# Shaping an antibody for a plasminogen kringle

The kringle domain of hedgehog (Erinaceus europaeus) plasminogen poses a mixed chemical problem. Aromatic side chains on its strands lie among loops carrying both acidic and basic residues, so an antibody Fv must accommodate rings and charges of either sign within one footprint.

Target sequence: CKVGNGKYYRGTVSKTKTGLTCQKWSAETPHKPRFSPDENPSEGLDQNYCRNPDNDPKGPWCYTMDPEVRYEYCEIIQC

Starting Fv: VH: QVQLVQSGAEVKKPGASVKVSCKASGYTDHKVDMHWVRQAPGQGLEWMGYIITSNGGTKYNEKFRGKATMTSDTSASTAYMELSSLRSDDTAVYYCARYDIADPSKVYWGQGTTVTVSS VL: DIVMTQSPSTLSASVGDRVTITCKASQDIRDWLAWYQQKPGKAPKLLISDATKLHSGVPSRFSGSGSGTEFTLTISSLQPDDFATYFCQQYYKQQLTFGQGTKLEIK

Structure prediction before any mutation:
Amino acid sequence: CKVGNGKYYRGTVSKTKTGLTCQKWSAETPHKPRFSPDENPSEGLDQNYCRNPDNDPKGPWCYTMDPEVRYEYCEIIQC
Amino acid sequence: QVQLVQSGAEVKKPGASVKVSCKASGYTDHKVDMHWVRQAPGQGLEWMGYIITSNGGTKYNEKFRGKATMTSDTSASTAYMELSSLRSDDTAVYYCARYDIADPSKVYWGQGTTVTVSS
Amino acid sequence: DIVMTQSPSTLSASVGDRVTITCKASQDIRDWLAWYQQKPGKAPKLLISDATKLHSGVPSRFSGSGSGTEFTLTISSLQPDDFATYFCQQYYKQQLTFGQGTKLEIK
């Protein structure tokens, strides 16, 4: 579950709200990441888990494995 | 089309401050950031930092930490960059640019704002 | 910081010439490099992204090549409109850096 906008969410949801698989934060394909683990070590950018490194008010998101969909929000239950 | 319109030229004395604005229009993508870039007379381009306009998050080039302060007003679609304690070597053209690091084809530049610091 | 070094600093050429400008990065930046054109009093204009991808509306006489640490911008047949300053810029790191520029002048 998340608190607020999920800035500190560290769960393991790895699919977007429409069921797309998240790209790993360390990967550079299919999408070059604006937010990478190396440049954002405190943001919990582990594996392909949904995260909120840019404090987005709409909540956790990820880059997607679909080359046509750069990123998408995840559905994370409020605590 | 996205357009970035910056505030007009400024002439300031040393020790003063200046606040440059950058108003976006035609903006349709909320997950982008606004970069500030300076160009001293006859010199190259120098990245100053960015602000994520949707939430106010910032990252500064360390050279400009304490000199520059970037803010935004989402309701006015406007980003601001304030320079404090101006010195003559702050004389430059200051650009805003809407830039997505991972998709440079979405980059748009403001027209530039000349700031002249002279006594 | 990733240092971007361009050469030459100034280049004199005639209409119809083939010109090349090089850009070296202080570390491997993959293909995460853009080329810009800037005319006096104007903002930079994007020419090439991802080292080789021609930006929409840019004439095909412009081309980019390279990867890793060495990159080249080529203008195959110089036109009067091409006299300007050219910059490379890396975006491999969020701390963006630019080359110092190459001024292309009419001979």

All structures and outcomes here are computed predictions, and none has been confirmed by experiment. HC and LC mark the antibody's heavy and light chains, each numbered sequentially.

At the start, HC K31 forms salt bridges with target D54 and D56 and rests against target W61 and Y71. HC D33 pairs with target R34, and LC D31 and D50 with target K32. This design is the current lead until a mutant outranks it.

## HC A102T + LC Q94M

Q: HC A102, in CDR-H3, touches target R70. LC Q94, in CDR-L3, hydrogen-bonds to the target R34 backbone and touches target E39. What do threonine and methionine do here?

A: Predicted affinity is about unchanged, and neither substitution is kept. The modelled placement is too uncertain to explain why.

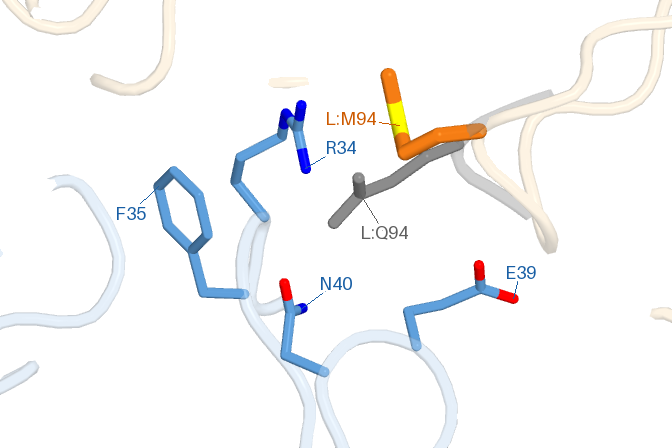
LC Q94M near target R34, F35, E39 and N40, with the old side chain gray, the new one orange and target residues blue. Each close-up shows one of several predicted models, with close polar atoms joined by dashes; the discussion ignores those that don't recur across predictions.

## HC A102T + LC H55R + LC Y92K

Q: HC A102 touches target R70, LC H55 in CDR-L2 has no stable contact, and LC Y92 in CDR-L3 grazes target E28. How does this combination fare?

A: It ranks higher and becomes the current lead. HC T102 nestles against target W61, Y63 and Y71, hydrogen-bonds to target R70, and makes backbone hydrogen bonds with target Y63 and R70. Threonine's methyl and hydroxyl plausibly suit this partly polar aromatic patch, though its contribution is not isolated.

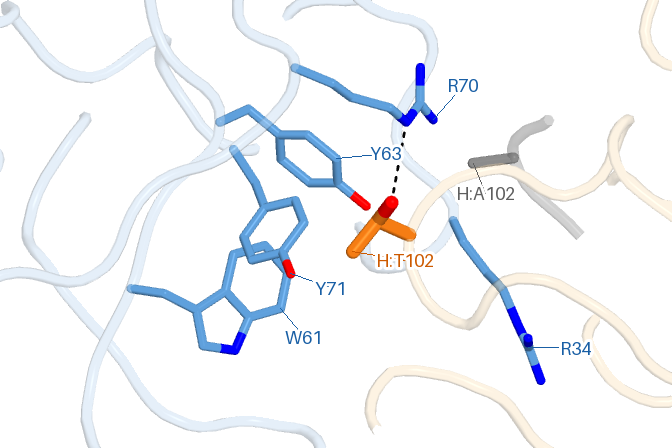
HC A102T among target R34, W61, Y63, R70 and Y71, with the old binder laid onto the new pose.

## HC H35Y + LC D50F

Q: HC H35, in CDR-H1, only brushes target R34, while LC D50, in CDR-L2, lies against target K32. What happens with larger aromatic residues?

A: The ranking hardly moves, so the current lead stays. LC F50 still touches target K32, and HC Y35 makes no lasting contact. HC D33 loses its salt bridge to target R34, perhaps offsetting new packing elsewhere.

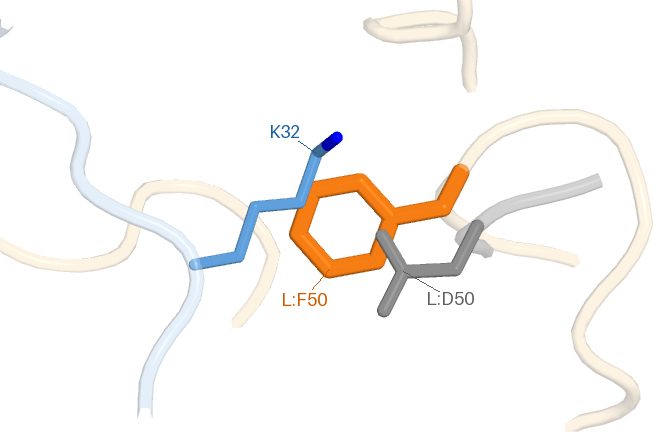
LC D50F beside target K32.

## HC T102A + LC K92Y

Q: HC T102 engages the aromatic patch and target R70, and LC K92 grazes target E39. What follows from restoring the starting residues?

A: Predicted affinity decreases sharply, and the mutant is dropped. No reliable pose emerges. LC H55R remains, so it seems insufficient for the earlier gain. The contacts point to HC T102, but both positions revert together.

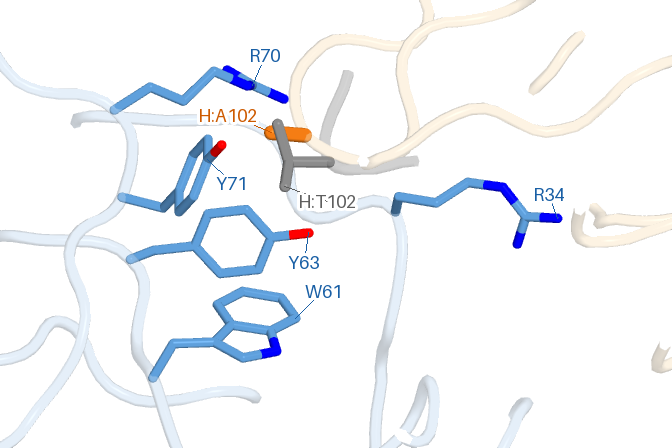
HC T102A with target R34, W61, Y63, R70 and Y71.

## HC D103Q + LC W32E

Q: HC D103, in CDR-H3, forms a salt bridge with target R70. LC W32, in CDR-L1, hydrogen-bonds to target E28 and lies across target E28, K32 and P33. How does replacing both rank?

A: The calculation strongly disfavors the pair, which is discarded. Without a dependable pose, the reasons are conjecture: glutamine cancels a charge pair, and glutamate replaces a broad ring with an acid near target E28.

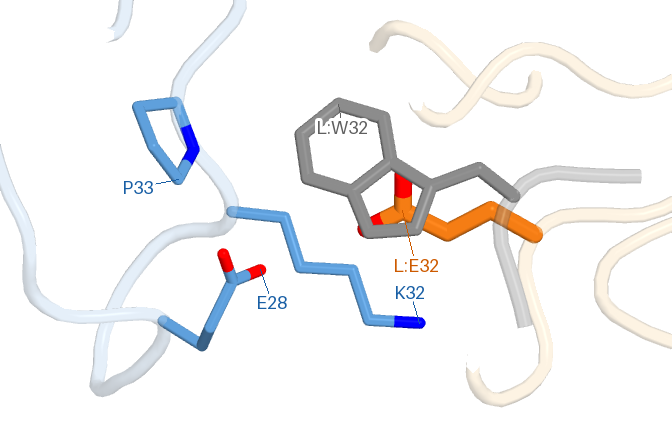
LC W32E with target E28, K32 and P33.

## HC S54L + LC Q94M

Q: HC S54, in CDR-H2, touches target P57, and LC Q94 now has a backbone hydrogen bond with target E39. What do more hydrophobic side chains do?

A: They are predicted to strengthen binding, and both carry forward. HC L54 sits against target P57, LC M94 lies along target R34, and HC I101 gains a backbone hydrogen bond with target R34. Better nonpolar packing is a plausible cause. LC Q94M also appears in the neutral first mutant, so HC S54L or the changed context may matter.

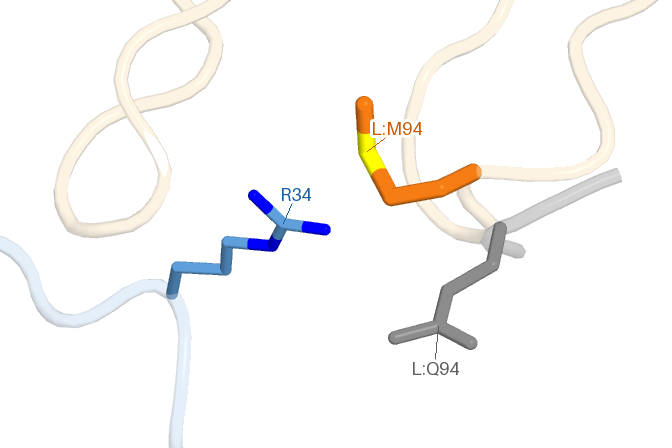
LC Q94M beside target R34, with the old binder laid onto the new pose.

## HC S105T + LC T52S

Q: Neither HC S105 in CDR-H3 nor LC T52 in CDR-L2 steadily contacts the target. Does exchanging serine and threonine matter?

A: Predicted affinity probably decreases, and the current lead stands. Both positions stay out of contact, but packing is lost between HC L54 and target P57 and between LC K92 and target E39. Other contacts form, so any effect seems indirect.

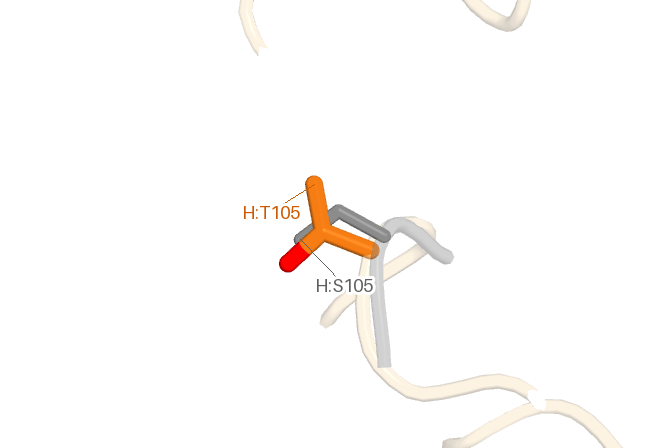
HC S105T, with no target residue close enough to draw.

## HC I101Q + LC W32Q

Q: HC I101, in CDR-H3, touches target F35 and D54, besides its backbone bond with target R34. LC W32 covers target K32, P33 and R34. How does glutamine serve at both sites?

A: This mutant ranks far lower and is set aside. Its pose is uncertain, but flexible, polar glutamine probably cannot replace the nonpolar surface at one or both positions.

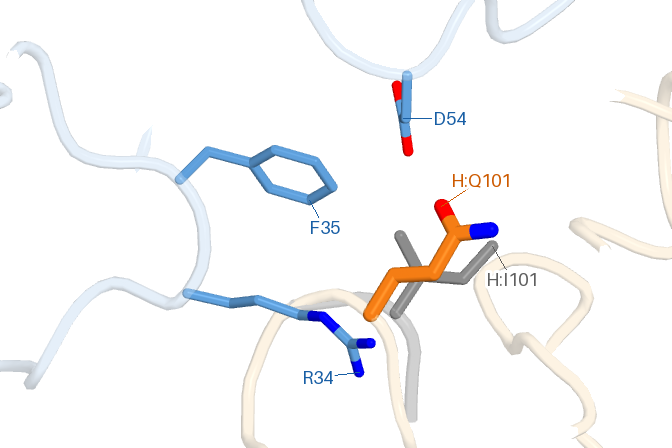
HC I101Q with target R34, F35 and D54.

## HC D33R + HC I101R + HC D103Q

Q: HC D33, in CDR-H1, pairs with target R34, HC I101 touches target F35 and D54, and HC D103 pairs with target R70. What does a more positive surface do?

A: It is predicted to weaken binding greatly, and nothing is kept. No trustworthy pose is found. Removing both acids and placing arginine near target R34 likely spoils the charge match, though individual effects cannot be separated.

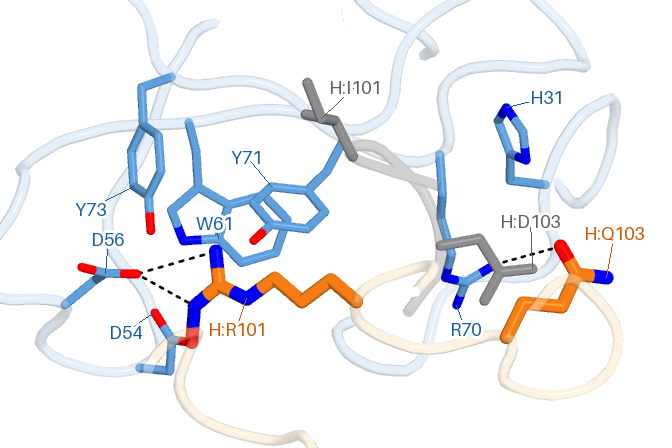
HC I101R + HC D103Q near target D54, D56, W61, R70 and Y71, with the old binder laid onto the new pose.

## HC M34I + HC T53P

Q: HC M34 in CDR-H1 and HC T53 in CDR-H2 make no consistent target contact. What comes of isoleucine and proline here?

A: Predicted affinity increases, making this the current lead. Neither new residue engages the target, and LC K92 loses packing against target E39, so contacts do not explain the gain. The more constrained residues might steady their loops.

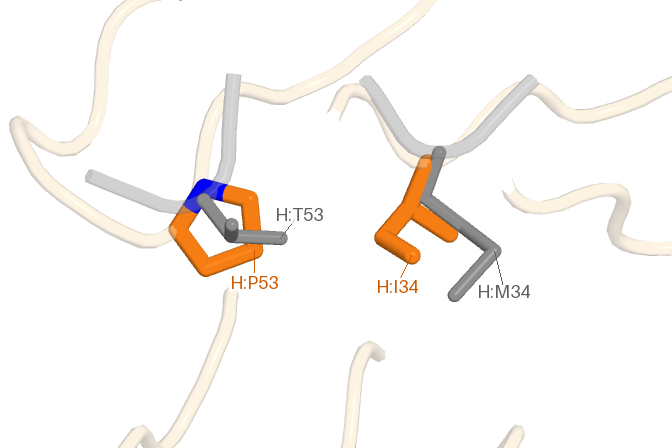
HC M34I + HC T53P, with no target residue near enough to show.

## LC D50T + LC K92H

Q: In the current lead, LC D50 forms a salt bridge with target K32, and LC K92 forms one with target E39. How do largely neutral replacements fare?

A: They rank far lower and are not retained. LC T50 loses contact, and LC H92 only skims target K32 and E39. The pose shifts, and HC I101 loses its contacts with target R34 and F35. The original light-chain residues may help position the whole Fv.

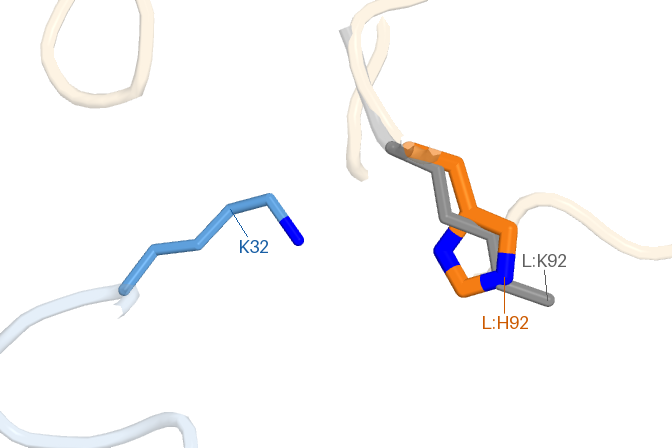
LC K92H near target K32, with the old binder laid onto the new pose.

## LC D31R + LC K92R

Q: LC D31, in CDR-L1, pairs with target K32, and LC K92 with target E39. What if both become arginine?

A: A large decrease in predicted affinity leaves the current lead in place. LC R31 has no stable contact, while LC R92 pairs with target E28 and contacts target K32. The pose shifts, costing HC L54 its packing and HC I101 its backbone bond. Charge reversal beside target K32 is a likely contributor.

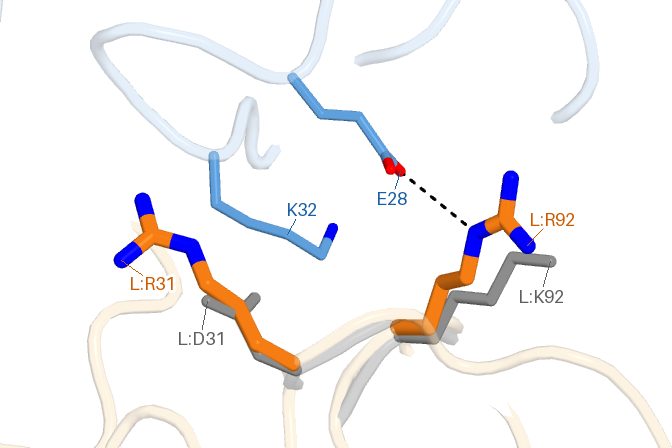
LC K92R + LC D31R with target E28 and K32, the old binder laid onto the new pose.

## LC D31E + LC D50E

Q: Both LC aspartates form salt bridges with target K32. What happens when each grows by one methylene?

A: The mutant ranks lower, so the aspartates stay. Both salt bridges survive, but LC E31 approaches the like-charged target E28, and HC I101 and LC M94 lose contacts with target R34. Reach appears to matter as well as charge.

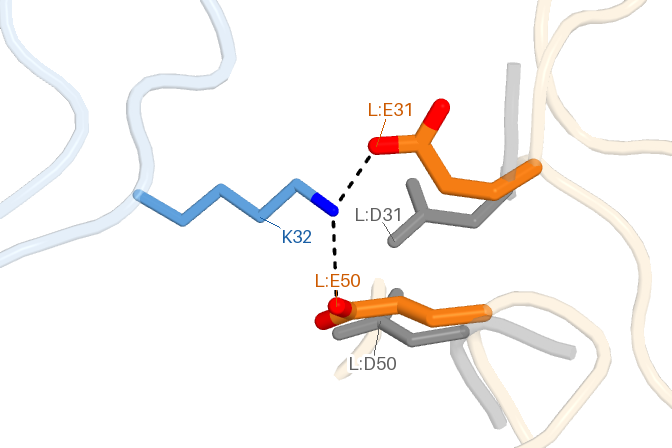
LC D31E + LC D50E around target K32.

## HC D33S + HC L54R + HC T102V

Q: HC D33 pairs with target R34, HC L54 touches target P57, and HC T102 engages the aromatic patch and target R70. How does this trio of substitutions rank?

A: It is strongly disfavored by the calculation and is dropped. HC S33 loses the salt bridge. HC V102 keeps some packing but loses target W61, the backbone bond with target Y63 and the side-chain bond to target R70. HC R54 pairs with target D56 and hydrogen-bonds to target Y73, yet sits near the positive target K58. Any of the three could contribute.

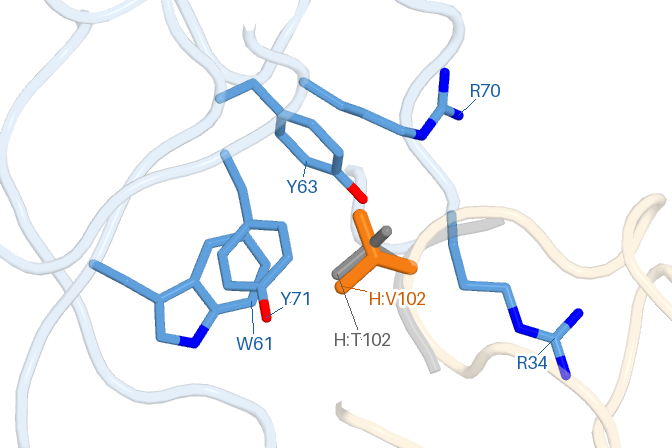
HC T102V with target R34, W61, Y63, R70 and Y71.

## What this target asks of a binder

The best design carries HC M34I + HC T53P + HC S54L + HC A102T + LC H55R + LC Y92K + LC Q94M. It ranks far higher than the start, and its interface is predicted with moderate confidence.

Final Fv: VH: QVQLVQSGAEVKKPGASVKVSCKASGYTDHKVDIHWVRQAPGQGLEWMGYIIPLNGGTKYNEKFRGKATMTSDTSASTAYMELSSLRSDDTAVYYCARYDITDPSKVYWGQGTTVTVSS VL: DIVMTQSPSTLSASVGDRVTITCKASQDIRDWLAWYQQKPGKAPKLLISDATKLRSGVPSRFSGSGSGTEFTLTISSLQPDDFATYFCQQYKKMQLTFGQGTKLEIK

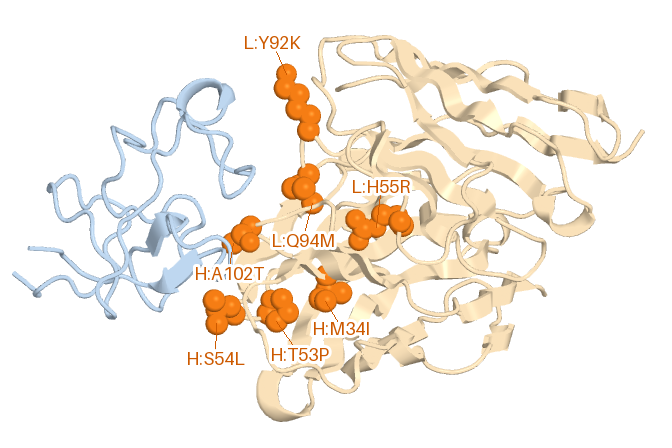
The final complex, with the target pale blue, the binder pale orange and side chains that differ from the start as orange spheres.

At the aromatic patch, the predictions favor small, hydrogen-bonding HC T102, flanked by nonpolar HC I101 on target F35 and acidic HC D103 by target R70. HC K31 pairs with target D54 and D56 in both the starting and final models, though no mutant tests it.

Around this center they favor matched charges: HC D33 for target R34, short acids at LC 31 and 50 for target K32, and LC K92 for target E39. The acid at LC 50 may be dispensable, since a mutant with phenylalanine there holds its rank. Favored designs also supply nonpolar packing from LC W32, HC L54 and LC M94, with HC I34 and P53 possibly supporting the loops.

The calculation disfavors mutants that put positive charge opposite target K32 or R34, lengthen both light-chain acids, make HC I101 or LC W32 polar, or remove the HC T102 hydroxyl. Each of these preferences is inferred from substitutions made in combination.